Student: What are we starting from, and how does it sit?
The target, N-alpha-acetyltransferase 30 from Saccharomycetales: MSLITTIDGLPYHQFNVQDKNEFTQISHLISQHLSEPYSIYVYWYFLNTWPQYCYTVKHPQDASSIIGVIISKIEPHRDVRIRGYIGMLVIDPEFRGKGIASNLVKLTVQTMIERDGADEIMLETEVINEGALRLYEGLGFLRAKRLYRYYLNTHDAYRLILPITPKSHTRIAFLPPVAPTGLTTDNSI
The starting binder: MIDSLEEIKAELRQAAMKKFIKEIDSEYEEYMSLVNYNDEAKKELLKKMKAIMKEYDAFQDLL

Tutor: Every structure and binding effect here is predicted, and none is measured. This 63-residue minibinder lays two helices across the target's helical patch of Tyr41, Val42, Trp44 and Tyr45. Helix 1 also follows the target's loop from Tyr148 to Leu152, while helix 2 reaches its Lys73, His77 and Arg78.

Student: The binder's Ile21 touches target Tyr38, and its Met49 lies against Trp44 and Tyr45. Would I21V/M49Q/K54R/E55D hurt its grip?

Tutor: Yes, predicted binding is far weaker. Val21 and Gln49 keep the same partners, and positions 54 and 55 stay unengaged. A polar amide may suit those rings less than methionine, but four changes share the result.

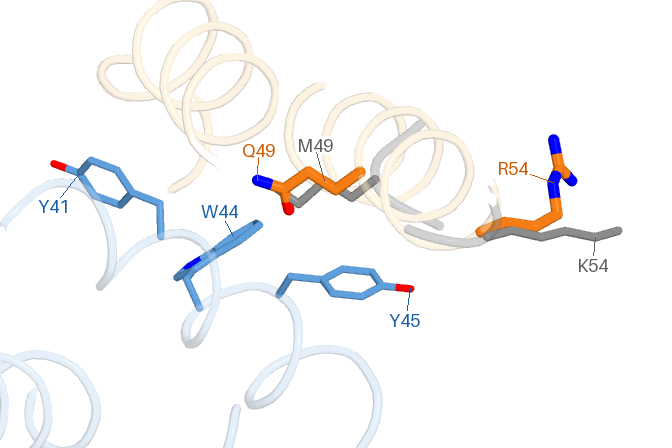
M49Q and K54R near target Tyr41, Trp44 and Tyr45, with old side chains gray, new ones orange and target residues blue. Throughout, dashed lines are the polar contacts of just the one model drawn; only those that persist from model to model count as bonds in the text.

Student: Binder Lys50 rests on target Tyr45, while Asp61 bonds to the target's His77 and Arg78. Is K50Q/D61L a stronger binder?

Tutor: No, it is predicted to be weaker. Gln50 still meets Tyr45, but Leu61 merely leans on Arg78. Losing the hydrogen bonds and salt bridge there plausibly costs something.

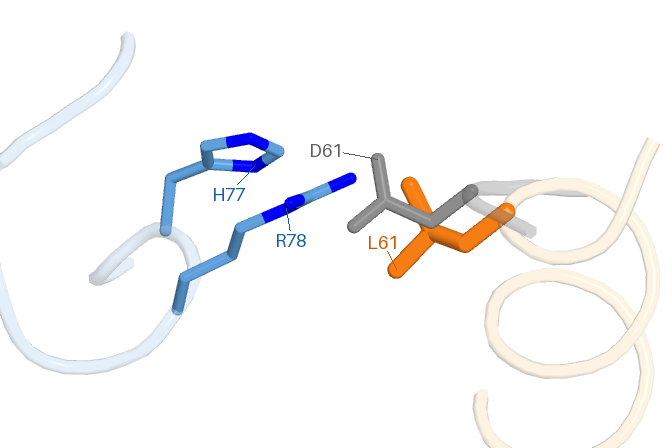
D61L beside target His77 and Arg78.

Student: Binder Glu6 grazes target Tyr148, Gln14 hydrogen-bonds to the backbone of target Arg149 and Tyr151, and Lys42 meets target Trp44 and Asn48. Does E6D/Q14H/E30K/K42L hold more firmly than the incumbent, our best design so far?

Tutor: No, about as firmly in the prediction, so the incumbent stays. His14 keeps both backbone bonds and adds packing against Tyr151, and Asp6 meets Tyr148, but Leu42 loses Asn48. Gains and losses may cancel.

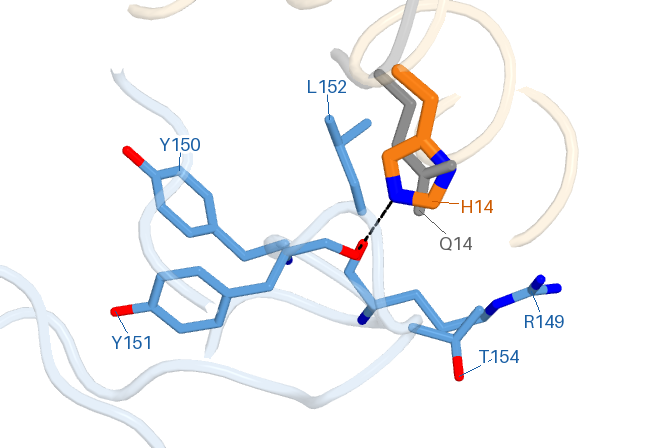
Q14H beside the target's Arg149 to Leu152.

Student: Binder Ala10 touches target Tyr148, while Tyr28, Leu46 and Met49 surround target Trp44. Is A10I/Y28V/L46W/M49W likely to reinforce the interaction?

Tutor: No, it likely undermines it badly, and no reliable pose emerges. Two tryptophans may crowd the patch while valine removes a ring, though there is no dependable structure to check.

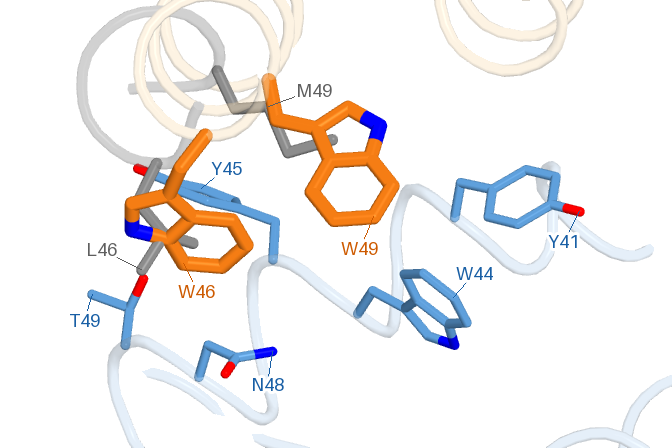
L46W and M49W near target Trp44, Tyr45 and Asn48.

Student: How do you rate A10G/L45E? Binder Ala10 sits against target Tyr148, and Leu45 against target Trp44.

Tutor: Harmful, most likely. Gly10 only brushes the loop, and Glu45 puts a charge against Trp44. Glycine also tends to destabilize helices, so either substitution could be responsible.

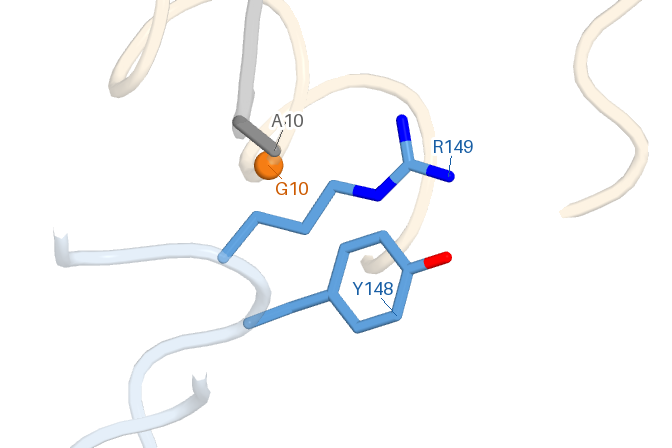
A10G beside target Tyr148 and Arg149.

Student: Would A10E/K18E/I24L/K42Y loosen the grip? In that order, the old residues touch the target's Tyr148, Leu152, Tyr41 and Val42, and Trp44 and Asn48.

Tutor: Yes, the prediction is far worse, with no trustworthy placement. With four interface positions changed together, the cause stays unresolved.

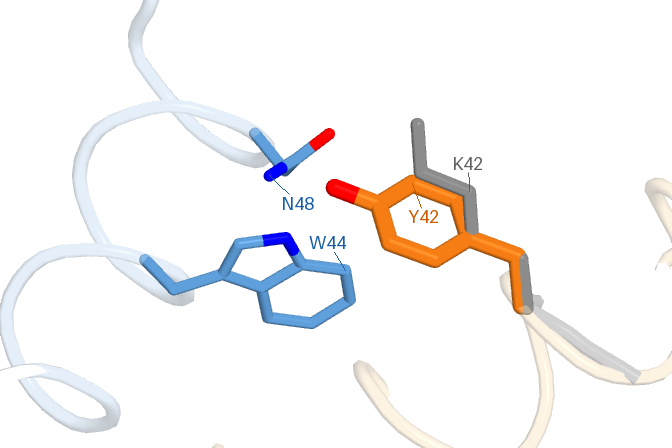
K42Y, laid onto the earlier design's pose, near target Trp44 and Asn48.

Student: Binder Glu7 skims target Tyr148, Gln14 bonds to that loop's backbone, and Ala16 and Glu23 lack steady partners. Is E7V/Q14H/A16N/E23K stronger?

Tutor: Yes, it is predicted stronger and becomes the incumbent, with all four substitutions carried forward. His14 keeps the backbone bonds and adds Tyr151 packing. The binder's Met17, Phe20 and Ile21 gain target Pro37, although contacts with target Tyr38 and Ser39 are lost. Q14H also appeared in a neutral variant, so it cannot take sole credit.

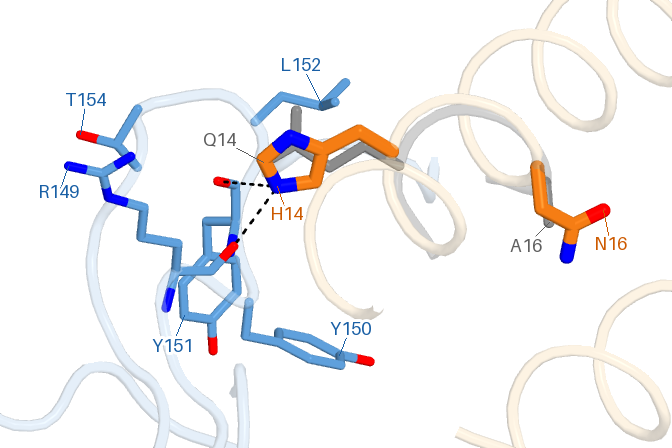
Q14H and A16N near the target's Arg149 to Leu152.

Student: Binder Arg13 hydrogen-bonds to target Tyr148's backbone and lies against Tyr150, while Leu63 grazes target Lys145. Does R13N/L63E bind more firmly than the new incumbent?

Tutor: No, much less firmly, by prediction. Asn13 loses the bond and hardly reaches Tyr150, while Glu63 stays peripheral. Asparagine is probably too short to replace arginine here.

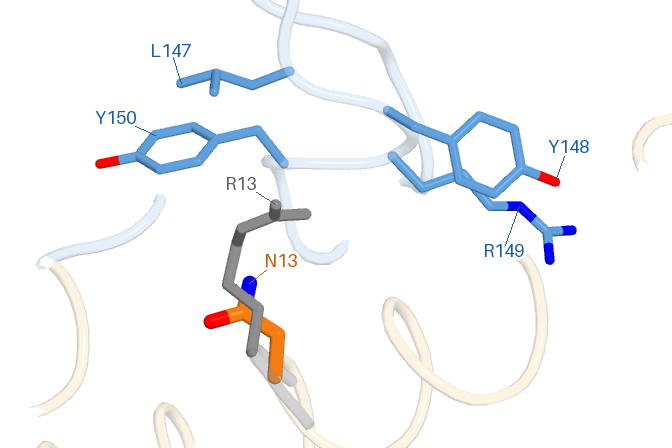
R13N beside the target's Leu147 to Tyr150.

Student: Binder Val7 brushes target Tyr148, and Ile24 rests on target Val42. Might V7I/I24W reinforce the interaction?

Tutor: No, it is expected to undermine it severely. Ile7 meets Tyr148, and Trp24 touches the target's Tyr41, Val42 and Tyr45, even bonding to Tyr41's backbone. Yet binder Phe20 and Ile21 leave Pro37, suggesting that the bulk displaces its neighbours.

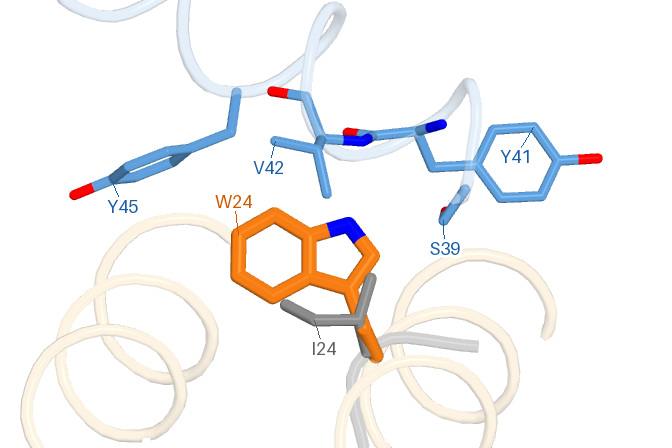
I24W among target Ser39, Tyr41, Val42 and Tyr45.

Student: Rate I24T/K42R. Binder Ile24 has target Val42, and Lys42 has target Trp44 and Asn48.

Tutor: Probably harmful. Arg42 keeps the Trp44 packing and Asn48 hydrogen bond, but Thr24 makes only glancing contacts. That points toward the smaller, more polar threonine, without isolating it.

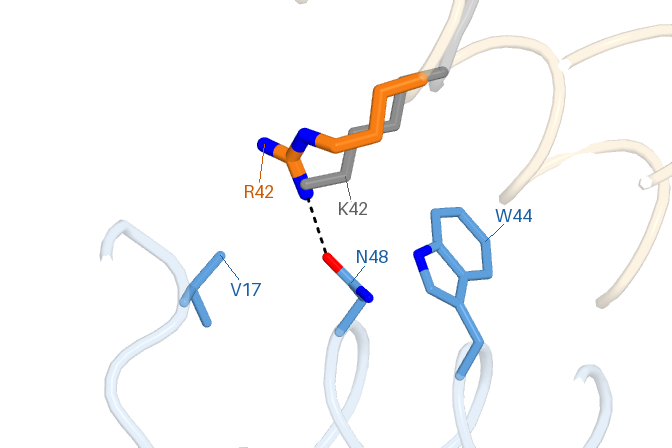
K42R near target Val17, Trp44 and Asn48.

Student: Would I24A/K50F hurt, given that binder Ile24 touches target Val42 and Lys50 touches target Tyr45?

Tutor: Yes, predicted binding drops sharply. Phe50 keeps Tyr45, but Ala24 trades Val42 for Tyr41, and binder Met17 and Phe20 lose Pro37. Alanine may leave the space underfilled.

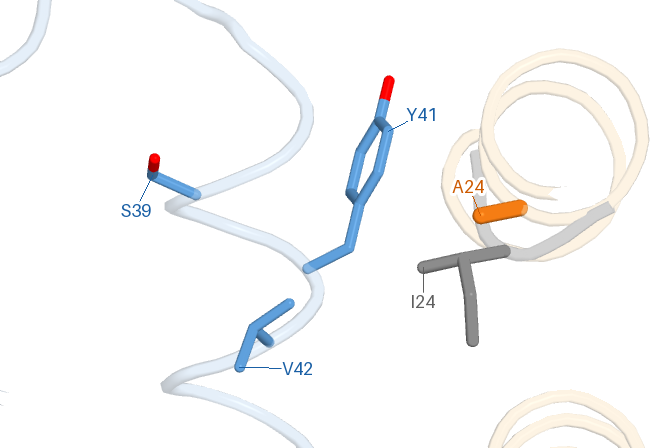
I24A near target Ser39, Tyr41 and Val42.

Student: Binder Arg13 holds the target's Tyr148 backbone, while Asp25, Tyr28 and Leu45 cover target Tyr41 and Trp44 between them. Is R13Y/D25A/Y28L/L45I stronger?

Tutor: No, it is predicted far weaker, and its position is uncertain. Disturbing the loop contact and the aromatic patch together may be too much.

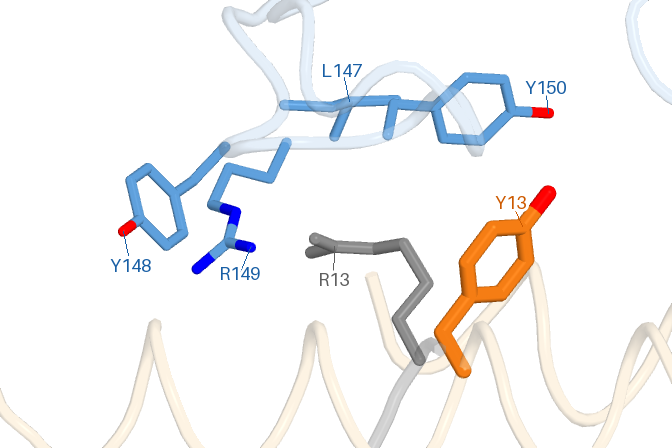
R13Y beside the target's Leu147 to Tyr150.

Student: What about Y37F/K42L/K50R/E55A against the incumbent? Binder Lys42 meets target Trp44 and Asn48, Lys50 meets target Tyr45, and the other two have no steady partner.

Tutor: It is predicted to hold far less firmly, with no convincing pose. K42L appeared in a neutral variant earlier, so the known contacts don't readily explain this.

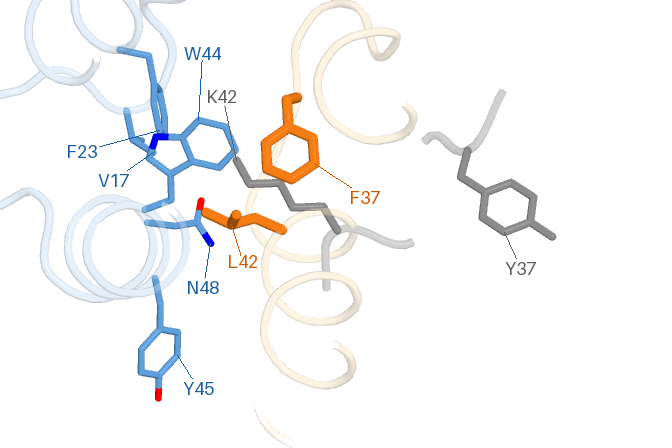
K42L and Y37F near target Phe23, Trp44, Tyr45 and Asn48.

Student: Neither Glu29 nor Ile52 of the binder steadily touches the target. Is E29F/I52L likely to reinforce binding?

Tutor: Yes, it likely does, and both substitutions enter the incumbent. Phe29 meets target Tyr41, binder Met32 gains Trp44, and Asp25 regains its hydrogen bond to Ser39, though some Tyr150 and Pro37 contacts go. Wider coverage of the aromatic patch is a plausible reason, but Leu52 could help indirectly.

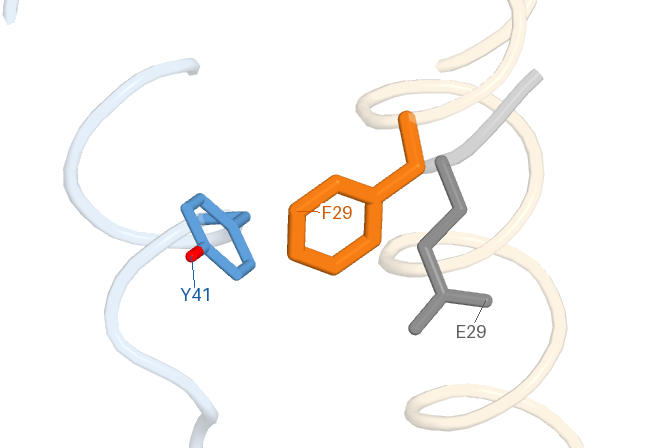
E29F beside target Tyr41.

Student: How does A10F/Y28L/M32I/K42I rate? Binder Ala10 touches target Tyr148, and the other three all touch target Trp44.

Tutor: Very harmful, most likely, and no pose is dependable. Phenylalanine may not fit alanine's space, or the packing around Trp44 may unravel.

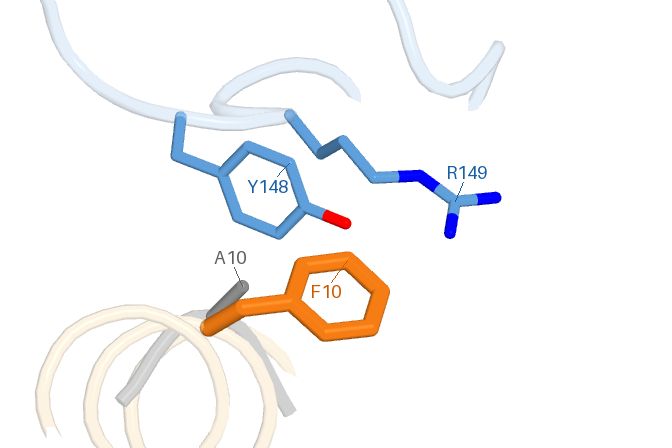
A10F beside target Tyr148 and Arg149.

Student: Binder Lys50 lies on target Tyr45, and Lys54 is unengaged. Would K50R/K54R hurt the grip?

Tutor: No, predicted binding holds steady, and the incumbent remains. Arg50 keeps Tyr45, and both arginines form salt bridges with target Glu75. Exposed charge pairs often gain little because they compete with water. This also makes either arginine a less likely culprit in the earlier variants.

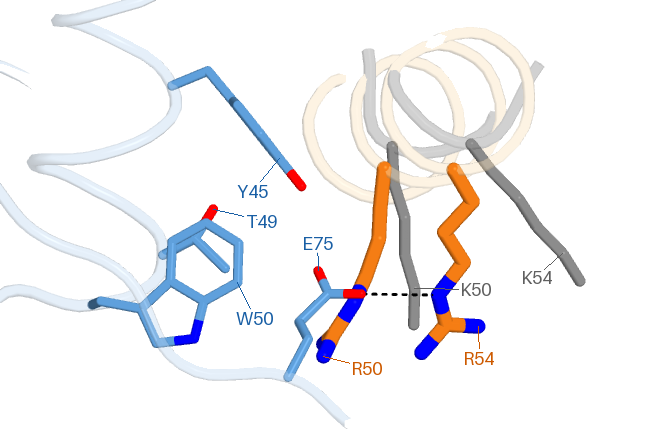
K50R and K54R near target Tyr45 and Glu75.

Student: Binder Lys18 touches target Leu152, while Met32, Leu45 and Leu46 share target Trp44. Is K18L/M32L/L45A/L46E stronger?

Tutor: No, it is predicted much weaker and lacks a credible pose. Shrinking one leucine and charging the other probably spoils the nonpolar cover over Trp44.

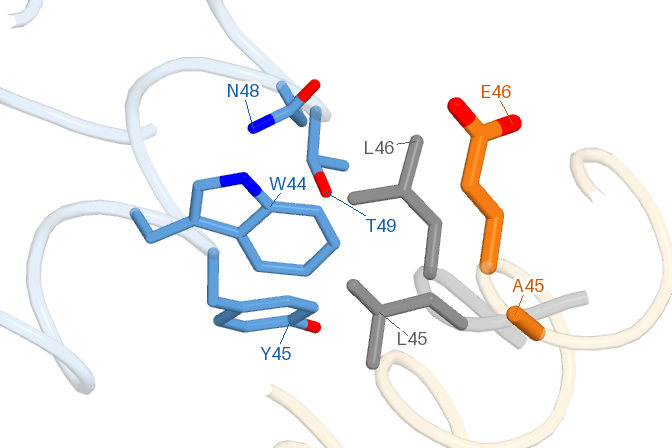
L46E and L45A near target Trp44, Tyr45 and Asn48.

Student: Binder Val7 now rests on target Tyr148, and Ile24 on target Tyr41 and Val42. Does V7E/I24F/V35P/Q60M hold more firmly than the incumbent?

Tutor: No, less firmly in the prediction. Glu7 bonds to target Tyr148 and Arg149, Met60 gains Tyr150, and Phe24 swaps Tyr41 for Tyr45. However, binder Met32 and Lys42 leave Trp44, and the Asn48 bond disappears. The larger ring or the loop proline may shift the helices.

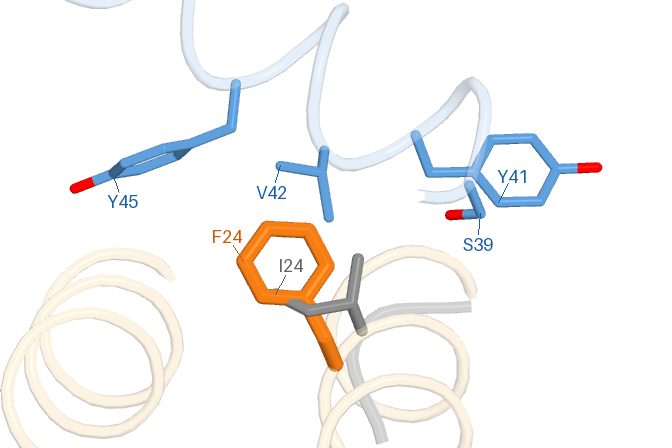
I24F among target Ser39, Tyr41, Val42 and Tyr45.

Student: Which design is best overall?

Tutor: The one carrying E7V/Q14H/A16N/E23K/E29F/I52L. It has a confidently modelled interface and is predicted to bind far better than the start.
Its sequence: MIDSLEVIKAELRHANMKKFIKKIDSEYFEYMSLVNYNDEAKKELLKKMKALMKEYDAFQDLL

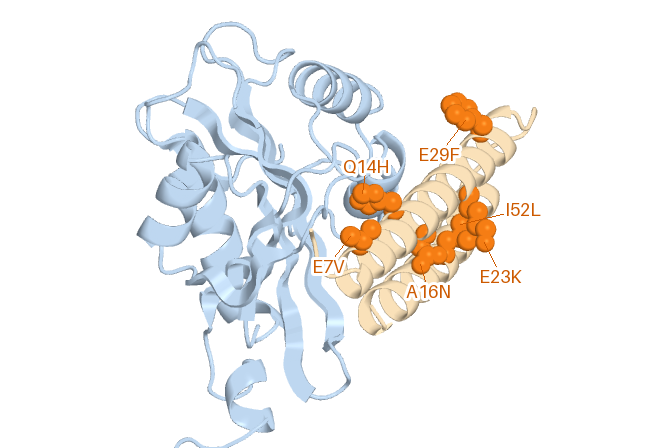
The final complex, with the target pale blue, the binder pale orange and side chains that differ from the start as orange spheres.

Student: So what does this target want from a binder?

Tutor: The predictions favor broad nonpolar and aromatic cover over the target's Tyr41, Val42, Trp44 and Tyr45. The binder supplies it through Phe20, Ile24, Tyr28, Phe29, Met32, Leu45, Leu46, Met49 and Met53. Position 24 seems to want isoleucine's size and shape, since every variant replacing it fares worse, though always alongside other substitutions.

Along the target's Tyr148 to Leu152 loop, they favor a small alanine at binder position 10 and backbone hydrogen bonds from a long Arg13 and from His14. Around the edges, binder Asp25, Lys42 and Asp57 pair with target Ser39, Asn48 and Lys73.

They disfavor charged or polar replacements in the nonpolar patch, big changes in size at packed positions, and altering several of Trp44's partners at once. Extra salt bridges to target Glu75 bring no clear predicted gain.